A methionine lay exposed on a helix, with a phenylalanine nearby and acidic and basic side chains all around. This was the site that an antibody Fv faced on a tryptophan synthase subunit beta like protein from Pseudomonadota. All structures and binding effects described here were predicted from computer-built interfaces, and none was measured.

Target sequence: MPYVKRDPDGSIVAVSQSPTDGCSESLDPGDPQLRQFLGALSSGRSELQASDQAFVRVLEDVVDLLIDKGVILFTELPGSAQEKIMLRQRLRSELGSALDLLGDD

Starting antibody: VH: QVQLQQSGAELVKPGASVKLSCKASGYAFTYYFMHWVKQRPGQGLEWIGEIYPFDGYTNYNQIFEGKATLTVDKSSTTAYLQLSSLTSEDSAVYYCARSRGYGRGFDYWGQGTSVTVSS VL: DIVMTQSPSSLTVTAGEKVTMTCKSSQSLYSEEYERNLVTWYQQIPGQPPKLLIYWASTRYSGVPDRFTGSGSGTDFTLTISSVQAEDLAVYYCQNNLSGLYTFGVGTKLELK

Predicted structure:
Amino acid sequence: MPYVKRDPDGSIVAVSQSPTDGCSESLDPGDPQLRQFLGALSSGRSELQASDQAFVRVLEDVVDLLIDKGVILFTELPGSAQEKIMLRQRLRSELGSALDLLGDD
Amino acid sequence: QVQLQQSGAELVKPGASVKLSCKASGYAFTYYFMHWVKQRPGQGLEWIGEIYPFDGYTNYNQIFEGKATLTVDKSSTTAYLQLSSLTSEDSAVYYCARSRGYGRGFDYWGQGTSVTVSS
Amino acid sequence: DIVMTQSPSSLTVTAGEKVTMTCKSSQSLYSEEYERNLVTWYQQIPGQPPKLLIYWASTRYSGVPDRFTGSGSGTDFTLTISSVQAEDLAVYYCQNNLSGLYTFGVGTKLELK
Repeated sequence: MPYVKRDPDGSIVAVSQSPTDGCSESLDPGDPQLRQFLGALSSGRSELQASDQAFVRVLEDVVDLLIDKGVILFTELPGSAQEKIMLRQRLRSELGSALDLLGDD
Repeated sequence: QVQLQQSGAELVKPGASVKLSCKASGYAFTYYFMHWVKQRPGQGLEWIGEIYPFDGYTNYNQIFEGKATLTVDKSSTTAYLQLSSLTSEDSAVYYCARSRGYGRGFDYWGQGTSVTVSS
Repeated sequence: DIVMTQSPSSLTVTAGEKVTMTCKSSQSLYSEEYERNLVTWYQQIPGQPPKLLIYWASTRYSGVPDRFTGSGSGTDFTLTISSVQAEDLAVYYCQNNLSGLYTFGVGTKLELK
């Protein structure tokens, strides 16, 4: 059961899975006002996430271009950067494989 | 200079196992996927699977599950293909090939290893 | 599964002629994430491993001669050789790079008269 906090005007300004810190009113998950609040948060977060994904792709393309031209070696990047890039590549491959299995079914 | 040097030809008996190697040099081994491809005489290319040397993640063509096992040794920058329970259907040339990912294809290939399973 | 259908199965041409071969996939190979058609083309000269020619349907791999051109989108893809040379005698394969299964077509064999 979701719990909400309202401002003095009655608008929902926060939501919680438990009754904590001012989120004391229990609402039905299908409540129209709750759904509208969650939709607005999700829309803004989705736009930021889409922009971040596009920008990471640009960075990866730049890294690949520099390696292809011999300007840098991948191993010259900081170790943490190397690991983040490699993990992201593995996750993309893992997701593609999973989606293909679903498409077969 | 990117190079994938594969192990020599194998003549094996039915029911045995074989382990093929692909020694990589001239690039950051953990940054690229390594793929394995089968080609039977006079036939086309068949993808076996891929391994990501960074963390050992594998993804197999379903028809090779149980037949093929992909591993890597990061310290020697070597990838391995193990084939088990060999039959005449496993007689082929086996290639290793690297890929950057992102649909860029397999840009470097090994010379191939011929496996012949004789009855 | 994505099936890659190549046609024709073979071509016999005279050096200097323009050659076109096609590859058709059973479903769209366009990736919205990459904004590319995830199709690759390979050349395999007899007795040699395959060599990458084209990726992203139309991007020429480094060192590939200008006479090789990839085109198409969605499900229909074409490899064109504008003026065939003797060294182009090979089998040409298209490959799906969208599904994570990397399915190859059966190939188009190019022969010279």

Residues were numbered sequentially along each chain, not by an antibody scheme. The starting antibody served as the current lead until a variant bettered it.

## Round 1: heavy-chain Y31G

Heavy-chain Tyr31 hydrogen-bonded to target Asp64 and rested against Ile67, Phe74, Ile85 and Gln89. When the Y31G variant was set against the current lead, its predicted binding was far inferior, and it was dropped.

No reliable bound structure emerged. Glycine has no side chain, so the substitution probably emptied a largely hydrophobic niche while also removing the hydrogen bond.

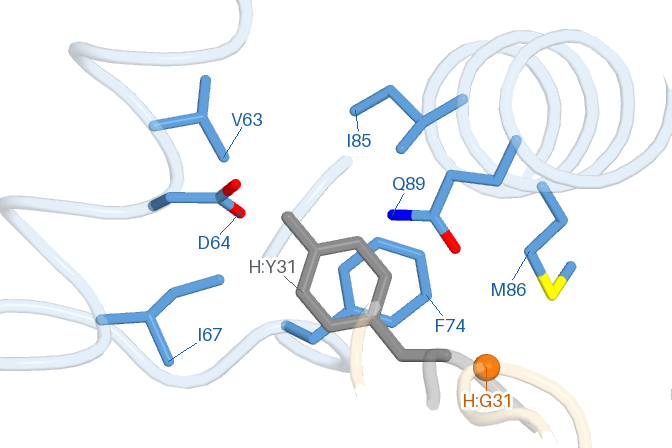
Heavy-chain Y31G, with the old side chain in gray, the new residue in orange and target residues including Asp64, Ile67, Phe74 and Ile85 in blue. Throughout, dashed lines are the polar contacts of just the one model drawn; the text goes by what most predictions agree on, which may be fewer bonds.

## Round 2: heavy-chain D55W

Heavy-chain Asp55 lay against target Arg90 and formed a salt bridge with it. Compared with the current lead, the antibody carrying D55W showed a large loss of predicted affinity and was discarded.

Its position on the target was uncertain. Losing the charge pair, adding a bulky indole, or both could explain the result.

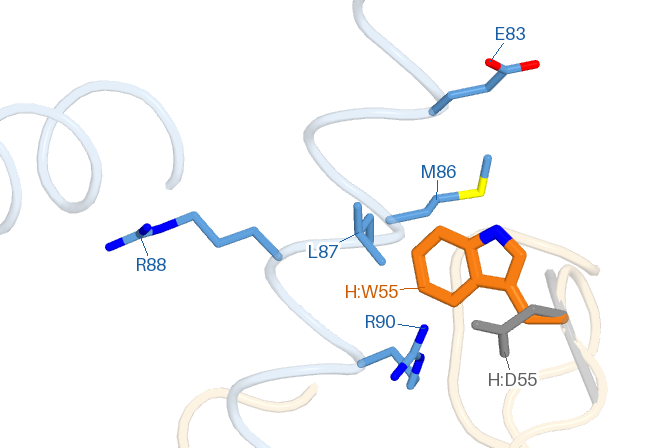
Heavy-chain D55W, laid onto the earlier design's pose, near target Met86, Leu87 and Arg90.

## Round 3: heavy-chain Y102F

Y102F removed the hydroxyl from heavy-chain Tyr102, which leaned on target Arg92. The model indicated that this left the interface about as strong, so the lead stood.

Phenylalanine kept the Arg92 contact, suggesting that the hydroxyl contributed little in this arrangement.

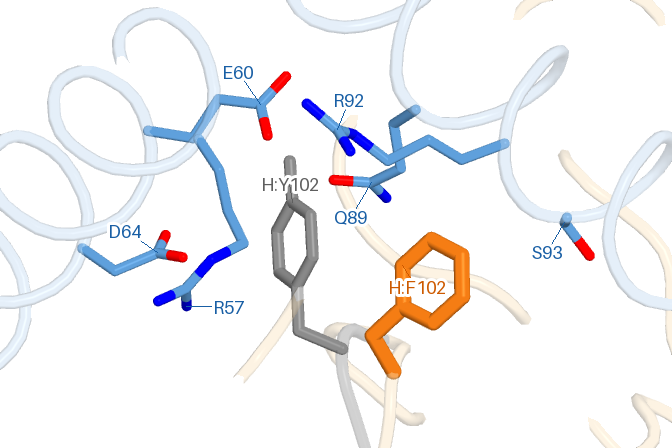
Heavy-chain Y102F among target Arg57, Glu60, Asp64, Gln89 and Arg92.

## Round 4: heavy-chain F54L and R100Q

F54L shrank heavy-chain Phe54, which covered target Glu83, Met86 and Leu87. R100Q neutralized heavy-chain Arg100, a salt-bridge partner of target Asp64. In the model, the pair appeared to leave the antibody far worse at binding, and neither was kept.

The variant could not be placed with confidence. Reduced packing and a lost charge pair were both plausible causes, but their effects could not be separated.

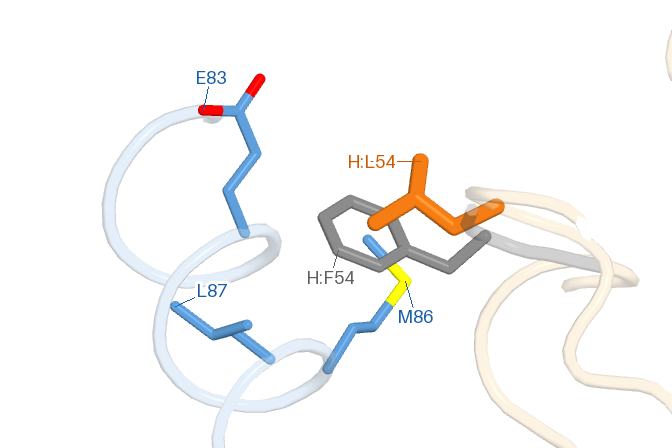
Heavy-chain F54L, superimposed on the earlier design's pose, beside target Glu83, Met86 and Leu87.

## Round 5: heavy-chain Y57F

Heavy-chain Tyr57 lay along target Arg90 and Glu94. Set beside the current lead, the Y57F variant was indistinguishable in predicted binding and was not adopted.

Phenylalanine retained those neighbors and also touched target Ser93. The ring apparently sufficed here, perhaps because long charged side chains offer nonpolar stems to rest on.

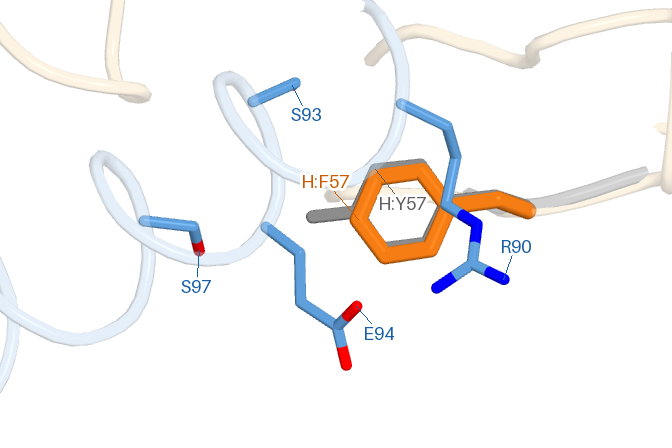
Heavy-chain Y57F with target Arg90, Ser93, Glu94 and Ser97.

## Round 6: heavy-chain G101L

G101L added a side chain at heavy-chain Gly101, a CDR-H3 position with no consistent target contact. Relative to the current lead, the variant showed a gain in predicted affinity and took its place.

Leucine reached target Asp64 and Gln89, and heavy-chain Tyr102 now touched target Asp61. Filling unused space probably outweighed what was lost: the hydrogen bond from heavy-chain Tyr52 to the target's Met86 backbone, and the packing of heavy-chain Arg100 against target Asp64.

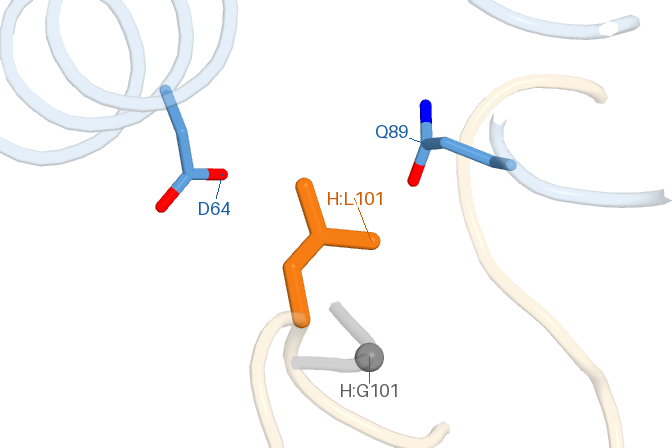
Heavy-chain G101L beside target Asp64 and Gln89.

## Round 7: heavy-chain Y52R

Y52R placed a positive charge where heavy-chain Tyr52 met target Met86, Gln89 and Arg90. According to the model, it weakened the interface, and tyrosine stayed.

Arginine touched Met86 and hydrogen-bonded to its backbone but gave up Gln89 and Arg90, while neighboring contacts shifted. A cation was probably ill suited to a spot between a nonpolar methionine and another arginine.

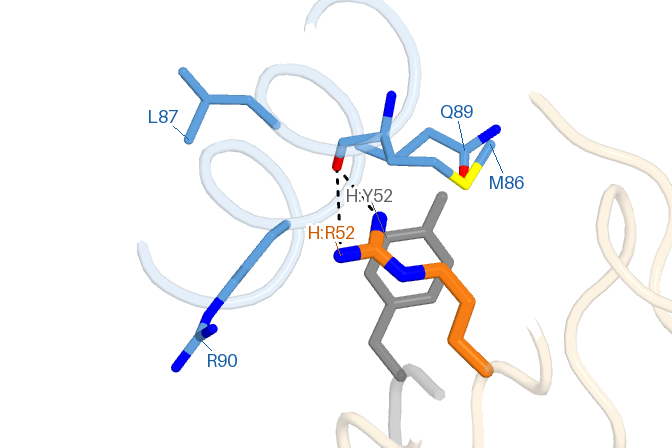
Heavy-chain Y52R near target Met86, Gln89 and Arg90.

## Round 8: heavy-chain Y102L

Y102L removed the ring of heavy-chain Tyr102, which now rested on target Asp61. In the model, the antibody appeared no better or worse at binding, and the lead was unchanged.

Leucine preserved the Asp61 contact, although heavy-chain Tyr31 slipped away from target Gln89. Together with Y102F, this suggested that the position required neither a hydroxyl nor an aromatic ring.

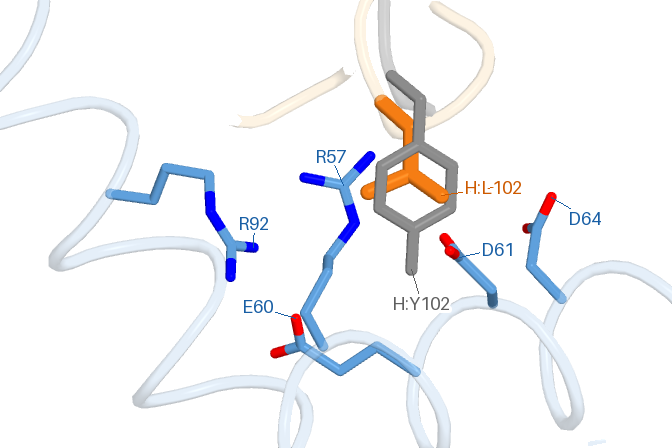
Heavy-chain Y102L with target Arg57, Glu60, Asp61 and Asp64.

## Round 9: heavy-chain Y52F and F54W

Heavy-chain Tyr52 contacted target Met86, Gln89 and Arg90, while heavy-chain Phe54 contacted target Glu83, Met86 and Leu87. The variant combining Y52F and F54W was weighed against the current lead, found inferior in predicted binding and set aside.

Tryptophan kept the same partners, but the new phenylalanine lost Gln89. Heavy-chain Ala28 and Tyr102 also left target Phe74 and Asp61, respectively, while light-chain Tyr34 gained a hydrogen bond to target Arg92. The larger ring or the missing hydroxyl may have disturbed the fit.

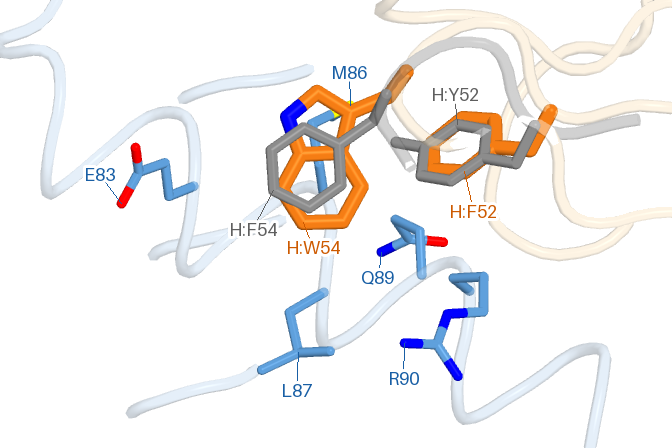
Heavy-chain Y52F and F54W around target Glu83, Met86, Leu87, Gln89 and Arg90.

## Round 10: light-chain L101R

Light-chain Leu101, in CDR-L3, sat against target Asp100. Compared with the current lead, the antibody carrying L101R showed essentially no change in predicted affinity and was not retained.

Arginine added a salt bridge to Asp100, and light-chain Tyr34 settled against target Arg92. However, heavy-chain Tyr31 lost target Gln89 and heavy-chain Tyr102 lost target Asp61, so gains and losses may have cancelled.

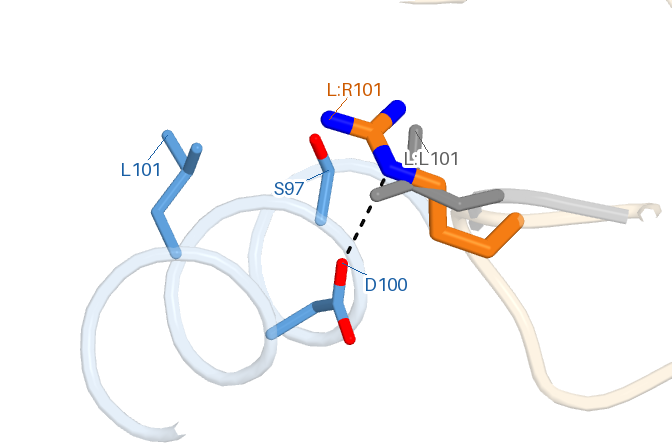
Light-chain L101R near target Ser97, Asp100 and Leu101.

## Round 11: light-chain S99P

S99P put proline in place of light-chain Ser99, another neighbor of target Asp100. The model indicated a stronger interface, and this variant, which also carried heavy-chain G101L, became the current lead.

Proline rested on target Arg92 instead. Heavy-chain Tyr57 gained contact with target Ser93 and a hydrogen bond to the Glu94 backbone. Heavy-chain Tyr102 traded target Asp61 for Gln89, while heavy-chain Tyr31 and Leu101 released target Gln89 and Asp64, respectively. Proline restricts the backbone, so it may have held CDR-L3 in a shape that seated the whole Fv better.

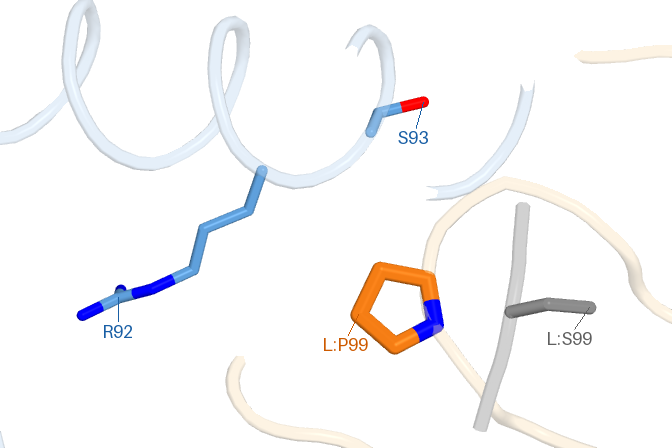
Light-chain S99P beside target Arg92 and Ser93, with the old antibody laid onto the new pose.

## Round 12: heavy-chain Y52L and R104K

Y52L replaced heavy-chain Tyr52, still against target Met86, Gln89 and Arg90. R104K replaced heavy-chain Arg104, by then salt-bridged to target Asp64. In the model, the pair appeared to make the antibody better at binding, and both were carried forward.

Leucine touched only Met86, and lysine preserved the salt bridge. Heavy-chain Tyr31 reached target Met86, and heavy-chain Phe54 exchanged target Leu87 for Phe74 and Gln82, although heavy-chain Ala28 and Phe33 lost some packing. A smaller residue at position 52 may have let the neighboring rings close around the methionine, but neither substitution was tested alone.

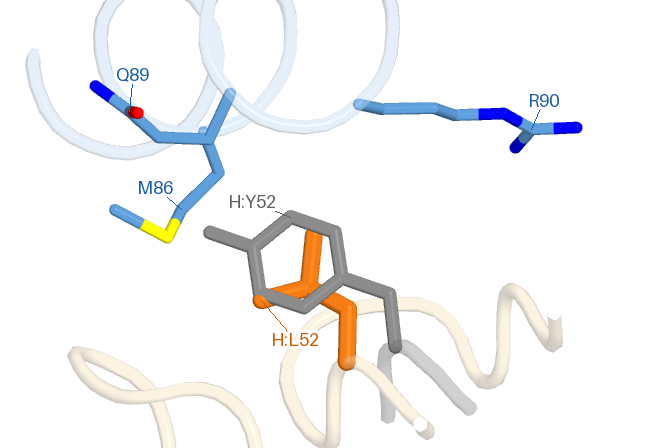
Heavy-chain Y52L with target Met86, Gln89 and Arg90.

## Round 13: heavy-chain A28D and F33W

Heavy-chain Ala28 only grazed target Phe74, and heavy-chain Phe33 lay on target Gln89. Set against the current lead, the variant with A28D and F33W proved indistinguishable in computed binding, so neither was kept.

Aspartate touched target Leu73 and Phe74 and hydrogen-bonded to the latter's backbone, while tryptophan spread across Gln89, Arg90 and Ser93. These gains may have been offset as heavy-chain Tyr57 lost its bond to target Glu94 and heavy-chain Tyr102 its packing against target Gln89.

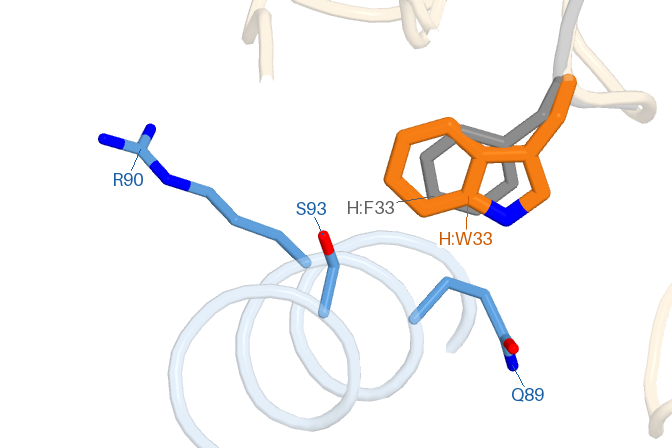
Heavy-chain F33W beside target Gln89, Arg90 and Ser93.

## Round 14: heavy-chain L52I

L52I moved the branch point of heavy-chain Leu52, which touched target Met86. Relative to the current lead, predicted affinity showed no clear change, and leucine stayed.

Isoleucine contacted target Arg90 instead, while heavy-chain Tyr31 lost target Met86 and heavy-chain Tyr57 lost target Ser93. The contacts did not explain why these losses cost so little, but either aliphatic side chain seemed acceptable.

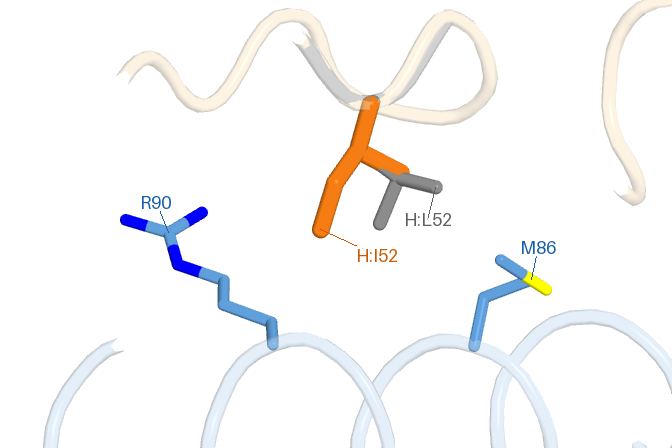
Heavy-chain L52I with target Met86 and Arg90.

## Round 15: light-chain L101R

L101R was tried on the updated lead, where light-chain Leu101 still met target Asp100. The model said it left the interface about as strong, and it was passed over.

Arginine formed the Asp100 salt bridge and also reached target Gly96 and Leu99. Charged groups must shed water to pair, a cost that may have consumed the benefit.

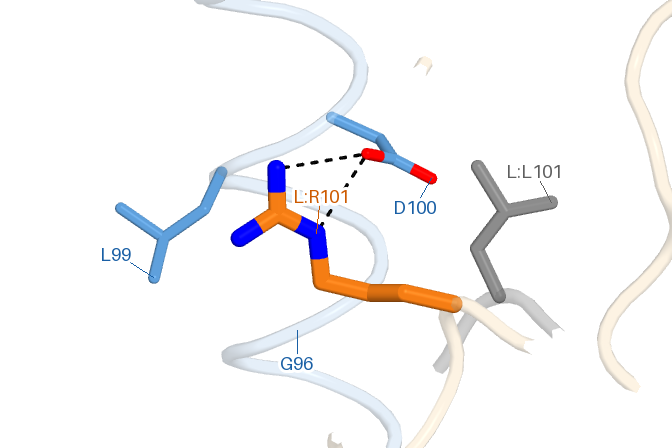
Light-chain L101R beside target Gly96, Leu99 and Asp100.

## Round 16: heavy-chain F33W and light-chain L101R

F33W enlarged heavy-chain Phe33, on target Gln89, while L101R replaced light-chain Leu101, on target Asp100. In the model, the combination appeared to bind no better or worse, and the lead stood.

Tryptophan again added target Arg90 and Ser93, and arginine repeated its contacts from the previous round. Heavy-chain Leu52 gained target Arg90, but heavy-chain Tyr31 lost target Met86. The added contacts were apparently worth little overall.

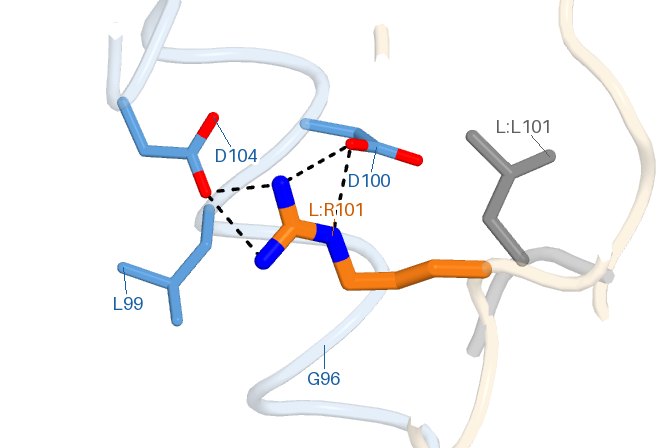
Light-chain L101R with target Gly96, Leu99, Asp100 and Asp104.

## What the predictions favored

The best design came from round 12 and carried heavy-chain Y52L, G101L and R104K with light-chain S99P. Its predicted binding was far better than the starting antibody's, and its interface was modelled with confidence.

Final antibody: VH: QVQLQQSGAELVKPGASVKLSCKASGYAFTYYFMHWVKQRPGQGLEWIGEILPFDGYTNYNQIFEGKATLTVDKSSTTAYLQLSSLTSEDSAVYYCARSRLYGKGFDYWGQGTSVTVSS VL: DIVMTQSPSSLTVTAGEKVTMTCKSSQSLYSEEYERNLVTWYQQIPGQPPKLLIYWASTRYSGVPDRFTGSGSGTDFTLTISSVQAEDLAVYYCQNNLPGLYTFGVGTKLELK

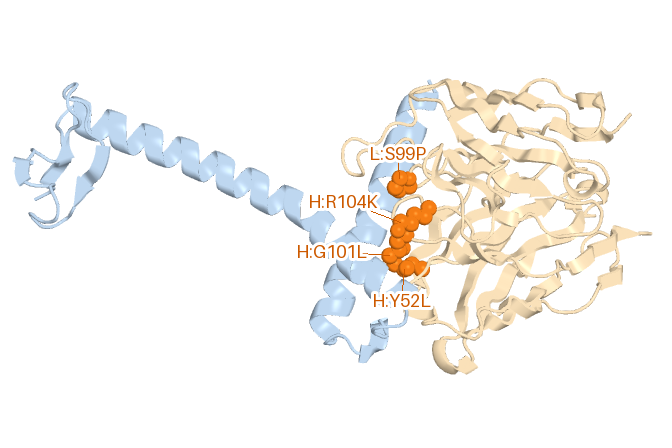
The whole final complex, with the target in pale blue, the antibody in pale orange and side chains that differ from the start as orange spheres.

The predictions favored nonpolar cover for target Ile67, Phe74 and Met86, supplied by heavy-chain Tyr31 and Phe54 with leucine or isoleucine at heavy-chain position 52. Complementary charges surrounded that patch: heavy-chain Asp55, Arg100 and Lys104 paired with target Arg90, Asp68 and Asp64, respectively, and light-chain Glu33 with target Arg88 and Arg92. Heavy-chain Glu50, Tyr57 and Asn59 hydrogen-bonded to target Ser93. The gains traceable to single substitutions came from heavy-chain Leu101 against target Gln89 and light-chain Pro99 against target Arg92.

Heavy-chain positions 57 and 102 tolerated the nonpolar replacements tried, while extra contacts from heavy-chain Asp28 or Trp33 or light-chain Arg101 brought no predicted gain. On the heavy chain, the predictions argued against stripping the side chain from Tyr31, trading Asp55 for a bulky neutral residue or putting arginine at position 52. They also favored leaving heavy-chain Phe54 and Arg100 in place, though these were only ever changed in paired substitutions.